Changing a minibinder against a Roseateles puraquae protein

The target is the PEP-CTERM sorting domain-containing protein from Roseateles puraquae.

Target sequence: MKHALTLLAALLSLNAGAADLTFSGQAVNHNDKIVIDFQVAAGSSISLWTDSWQSGLNFDPQLYLAQGDAIVLEDDDNGSLVNAGAGFFDAGLTFTASTAGSYRLVLNASSNTRLGSTLSAGFTYDGDTPIPLATWNQPSYDVNANDQKGGFWRLHLSGVETAAVVPEPAGWALMLPGLLALGLRARRRG

Starting binder sequence: MEKGQKGEMPSKDRPNGEKVKMEVVELDEEKNTVTLKFKNDKGKEKEKEFVLNEDVKKQLKFDE

Co-folded model of the target and the binder:
Amino acid sequence: MKHALTLLAALLSLNAGAADLTFSGQAVNHNDKIVIDFQVAAGSSISLWTDSWQSGLNFDPQLYLAQGDAIVLEDDDNGSLVNAGAGFFDAGLTFTASTAGSYRLVLNASSNTRLGSTLSAGFTYDGDTPIPLATWNQPSYDVNANDQKGGFWRLHLSGVETAAVVPEPAGWALMLPGLLALGLRARRRG
Amino acid sequence: MEKGQKGEMPSKDRPNGEKVKMEVVELDEEKNTVTLKFKNDKGKEKEKEFVLNEDVKKQLKFDE
């Protein structure tokens, strides 16, 4: 009999206390939607902010926070009030959770505005033919870096118990081919 | 920087990223913040607070 620790490495959720987490990635199109689910304990103070605008190097992010389907908070450019590392157009939110619960956060490009009071109501650009961020003149925000925005996004979460990026059926599937293509290019060059 | 000082700031409400006029209406030394007053694209006055980090200072252009 082996000592191989045949007990699998359990993916343990570290719920012993609040955590500081960072997620990042690459958006491709002006209507891409990044979704992060997170859980909080009762009485938690939660901070959420981006720091990826980088003076217009990357697209201008915005945040929508939902409990269930209902949007309960949103922000486009309060990131500096949440964390001093956030730039002028970075987004940020703070709140205190009176009860334990689950939240859904949507990060998308500024001007892709919610159409109603729920996530299911959708966003302004949902019906658009996708436009690559690299060639999209983001309305009202892009003159500082012209219309050649990077797709990099970075989100920080403070005070949450657990968090994960949630795959969208179409959006996540499209990101997987792009990541594989980048990996193959890097190996060929390397 | 002082209360009442005027200048320009980036705006999300202007085509092609035109800067808009703004005025400092509050400074909070303890929080290191500035509150700016400006008009949106519909002419409605808005106020917004920022932490005065290096990026925020870089985006503001004061008259004089």

Every structure and binding outcome here is a computed prediction, not a measurement.

The starting binder is the first working design, and each variant is built on the working design until a better one replaces it. F50R+Q59N changes binder F50 in strand 4, which rests against target F88, and Q59 in the helix, which touches target W53 and F88. According to the prediction, this variant binds worse than the working design. R50 keeps the F88 contact and forms a salt bridge with target D77, while N59 gains a hydrogen bond to target S55 and binder K58 loses one. Arginine may cover F88 less well than a ring does, but either change could be responsible.

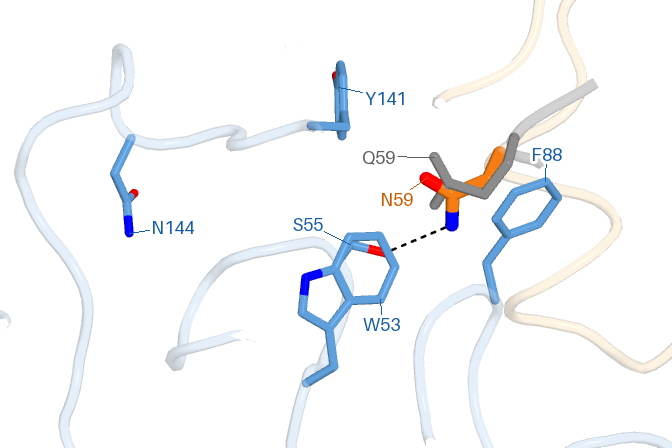
Q59N is shown with the old side chain in gray, the new one in orange, and target residues including W53, S55 and F88 in blue. Only one of the repeated predictions is pictured each time, with dashes for its possible hydrogen bonds; the text follows the consensus of the predictions, so the two can differ.

S11G removes a binder loop side chain that only grazes target F89 and Y141. It yields predicted binding about equal to the working design's and is not kept. Glycine grazes the same residues, so the serine hydroxyl probably contributes little.

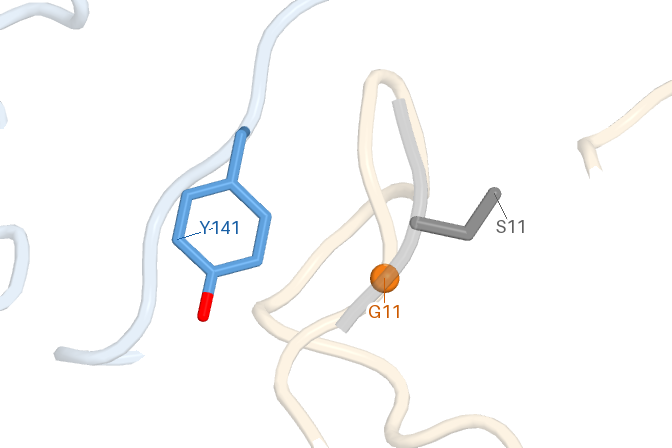
S11G is shown beside target Y141.

K48P replaces a strand 4 lysine that forms a salt bridge with target D77 and a hydrogen bond with target N78. Relative to the working design, it makes a far poorer predicted binder. No reliable bound arrangement emerges. Proline has neither a charge nor a backbone NH, so it may both remove contacts and disturb the strand.

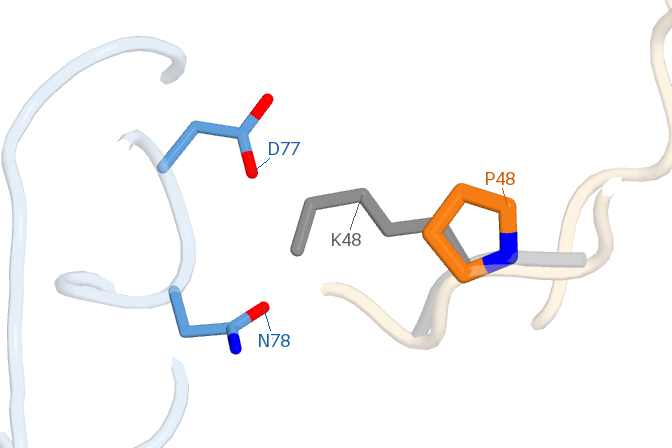
K48P is overlaid on the earlier design's pose near target D77 and N78.

N53F changes a binder loop asparagine that hydrogen bonds to the backbone of target A84 and A86. The prediction has it binding far worse than the working design, with no dependable placement. A phenyl ring cannot make those bonds, a likely cause of the loss.

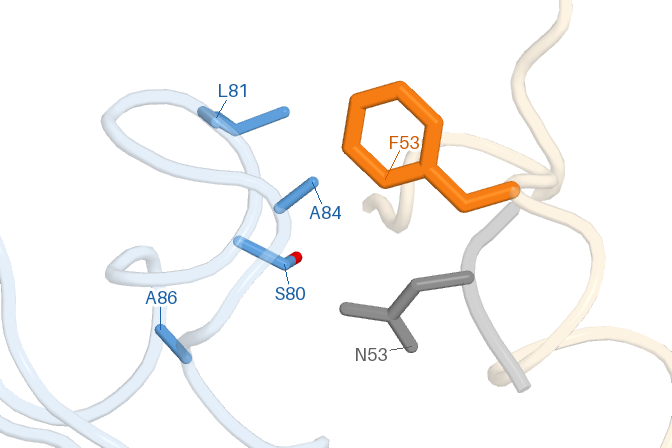
N53F is shown with target S80, L81, A84 and A86.

D13N+N16D alters two binder loop residues: D13 has no lasting target contact, and N16 brushes target N137. The pair yields a far looser predicted binder whose position is uncertain. Such sparse contacts do not explain the drop.

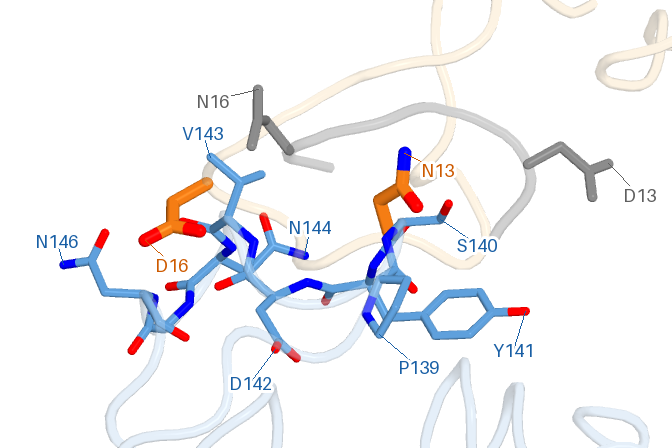
D13N+N16D is overlaid on the earlier design's pose beside target P139 through N146.

K12M replaces a loop lysine that forms salt bridges with target D60 and D76 and lies against target D77 and F89. Compared with the working design, the binder is expected to be much poorer, and it cannot be placed reliably. Methionine is similar in length but neutral, suggesting that this acidic patch needs a positive charge.

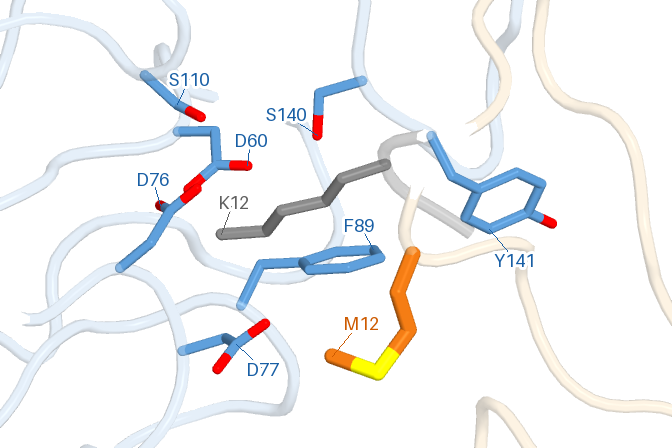
K12M is shown with target D60, D76, D77 and F89.

R14Q+K48Q neutralizes binder R14, a loop residue that skims target S140, and K48, the partner of target D77 and N78. This variant is predicted to bind worse than the working design. Q48 hydrogen bonds to both partners but forms no salt bridge, and Q14 stays peripheral. Lost positive charge is a plausible cause, though the two changes cannot be separated.

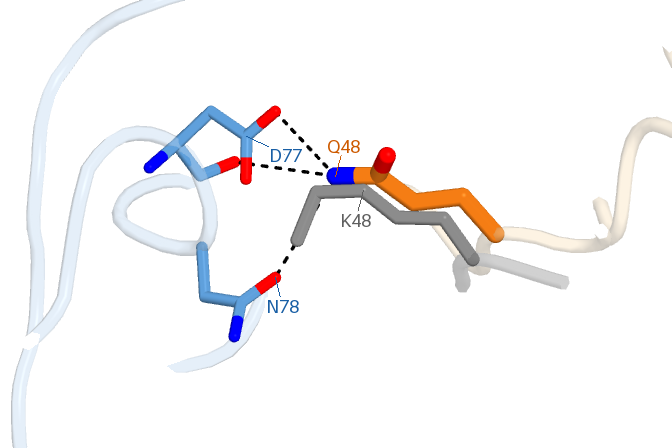
K48Q is shown with target D77 and N78.

D13S+D55Q changes binder D13 along with helix residue D55, which touches target G87 and hydrogen bonds to target S55 and the F88 backbone. It yields a much looser binder in the model, with no trustworthy pose. The longer glutamine may not fit where aspartate bonds, although D13S could also matter.

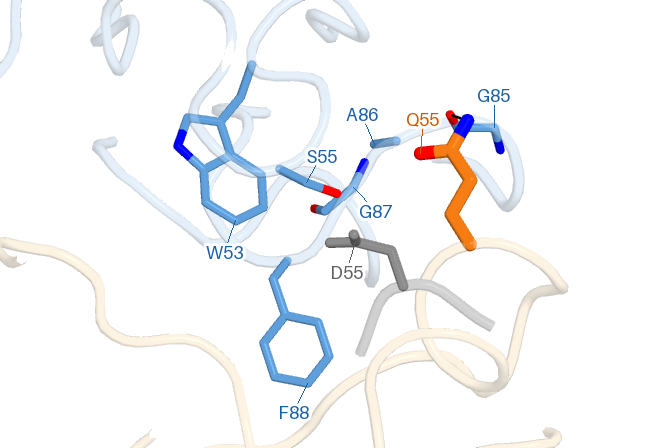
D55Q is shown near target S55, G87 and F88.

P10R replaces a strand 1 proline nestled against target F88 and F89. Relative to the working design, it makes predicted binding far poorer, and the bound geometry is unresolved. A long, charged side chain probably suits these aromatic rings less well than compact proline.

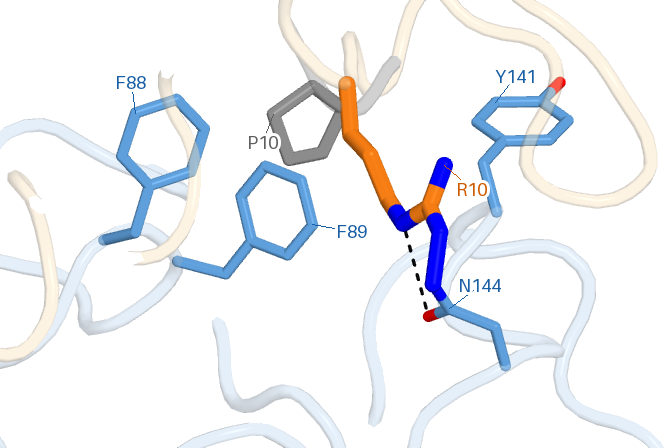
P10R is shown with target F88, F89 and Y141.

N16I+D55Y changes binder N16, lightly touching target N137, and D55, bonded to target S55 and F88. According to the prediction, it binds far worse than the working design and finds no convincing pose. Tyrosine may be too bulky here. Both replacements of D55 are larger than aspartate, but neither is tested alone.

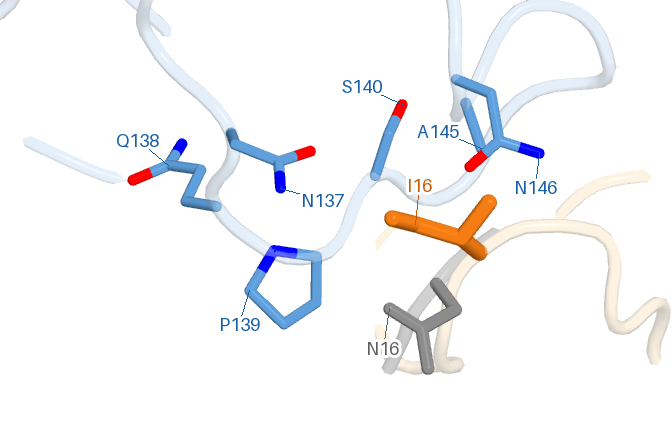
N16I is shown near target N137, A145 and N146.

P10H returns to the binder proline against target F88 and F89. It yields a far looser predicted binder with no reliable placement. Since histidine and arginine both fare badly, proline's small nonpolar ring or its constrained backbone likely matters.

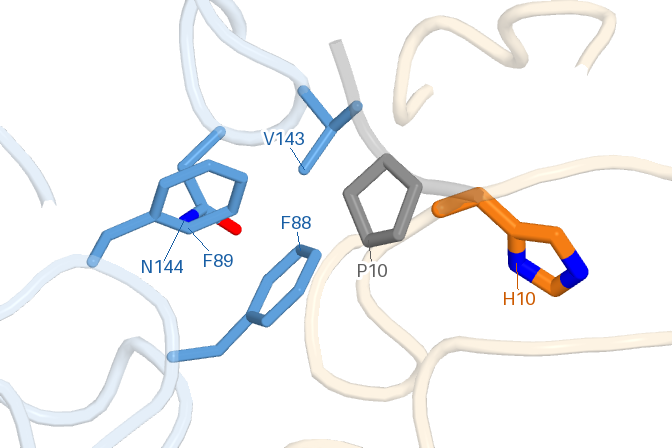
P10H is shown with target F88 and F89.

N53M revisits the binder asparagine that holds the backbone of target A84 and A86. Against the working design, it makes a much poorer modelled binder, again without a clear pose. Flexible methionine fails as phenylalanine does, pointing to a need for the small polar amide.

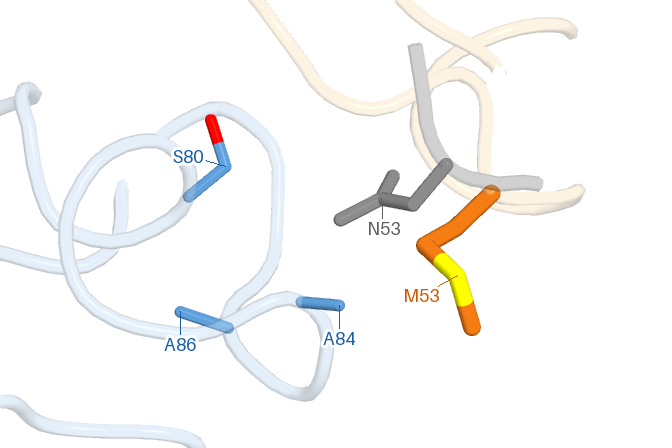
N53M is shown with target S80, A84 and A86.

F50W enlarges the strand 4 ring that rests against target F88. This variant is predicted to bind far better and becomes the working design. Tryptophan keeps the packing and adds a hydrogen bond to the F88 backbone. Arginine at this position also bonds to that backbone, so the benefit probably comes from combining the bond with a broad aromatic face.

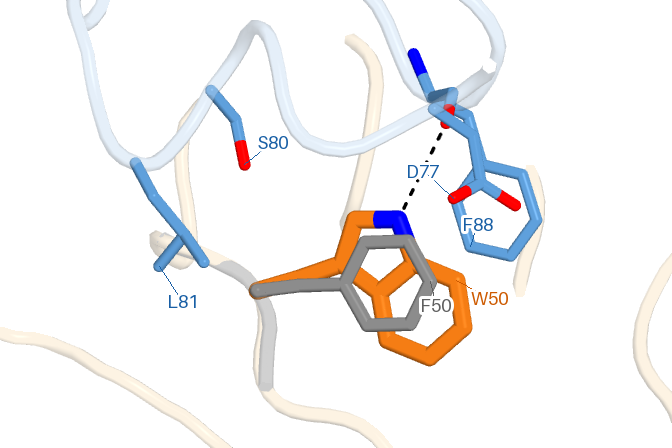
F50W is shown with target D77, S80, L81 and F88.

L60I reshapes a binder loop residue that lies against target F88 in the W50 design. It yields about the same predicted binding and is not kept. Isoleucine only just reaches F88, suggesting that close packing here is dispensable.

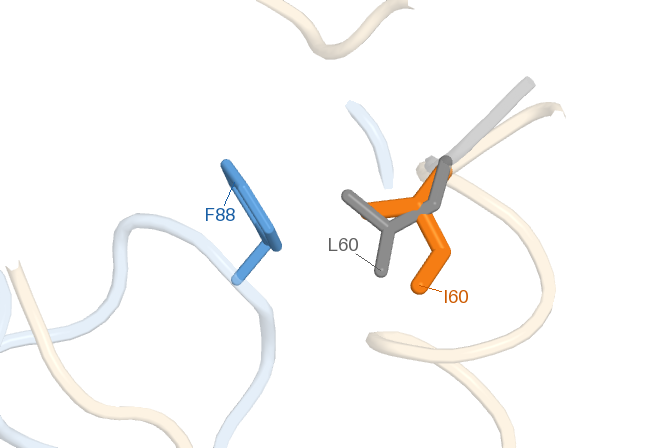
L60I is shown beside target F88.

K48S+L60F shortens the binder lysine at target D77 and N78 and enlarges the leucine at target F88. Relative to the working design, the pair makes a far poorer predicted binder that cannot be confidently positioned. Serine likely falls short of lysine's partners, in line with the other K48 losses, though phenylalanine might also crowd F88.

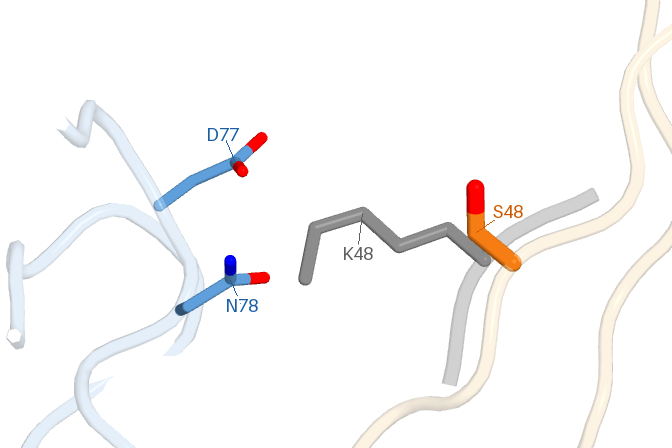
K48S is overlaid on the earlier design's pose near target D77 and N78.

V51A trims a strand 4 residue that touches target S80 and L81 and bonds to S80 through its own backbone. The prediction has this variant binding better, so A51 joins W50 in the working design. Alanine keeps those contacts. Elsewhere, the salt bridge to target D77 passes from binder K48 to K12, which loses a hydrogen bond to the target D76 backbone. The smaller side chain may let the binder settle differently, but the local contacts do not explain the gain.

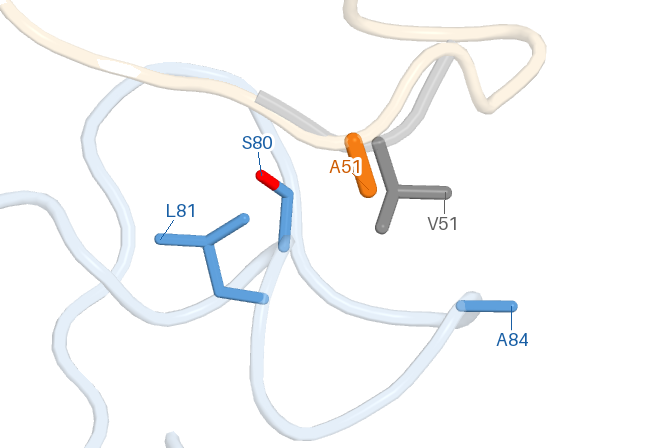
V51A is shown with target S80, L81 and A84.

S11G+N16P changes two binder loop residues: S11 now shares a backbone hydrogen bond with target Y141, and N16 lightly touches target N137, A145 and N146. The pair yields a tighter predicted binder and is carried forward. G11 keeps its bond, while P16 rests against target N137 and makes a backbone bond with target D142. Binder D13 and R14 gain backbone bonds to target P139 and S140, respectively, although binder D55 loses its bond to target S55. The loop may now be better shaped to pair with the target backbone. S11G alone makes little difference in the starting binder, which hints at proline, but the changes may cooperate.

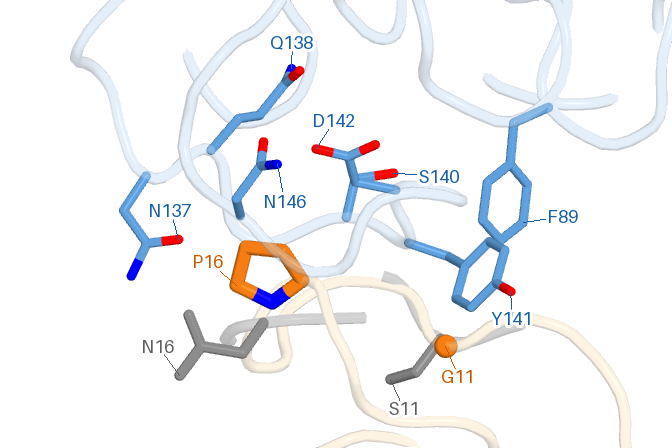
S11G+N16P is shown with target N137, S140, Y141 and D142.

The best design overall is S11G+N16P+F50W+V51A, which has a confidently modelled interface and is predicted to bind far better than the start.

Final sequence: MEKGQKGEMPGKDRPPGEKVKMEVVELDEEKNTVTLKFKNDKGKEKEKEWALNEDVKKQLKFDE

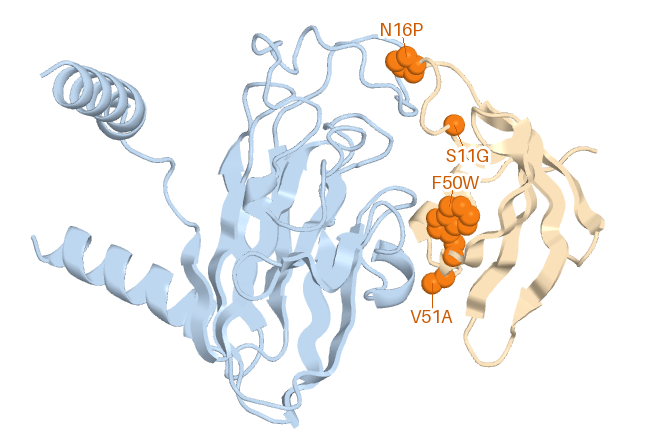
The final complex shows the target in pale blue and the binder in pale orange, with the changed side chains as orange spheres.

The predictions favor a binder that surrounds target F88 and F89 with nonpolar surface, especially proline at binder position 10 and tryptophan at 50, with M9, V56 and L60 also touching F88. They favor lysine at 12 facing target D60, D76 and D77, and lysine at 48 beside target D77 and N78. Short polar side chains, asparagine at 53 and probably aspartate at 55, suit the target backbone from A84 to F88. Alanine is preferred to valine at 51, and a loop carrying G11 and P16 pairs well with the target backbone from P139 to D142.

The predictions argue against removing either lysine's charge, putting proline at 48, placing large polar residues at 10, or making 53 hydrophobic. Replacing binder D13 or enlarging D55 also looks risky, though that evidence comes only from paired changes.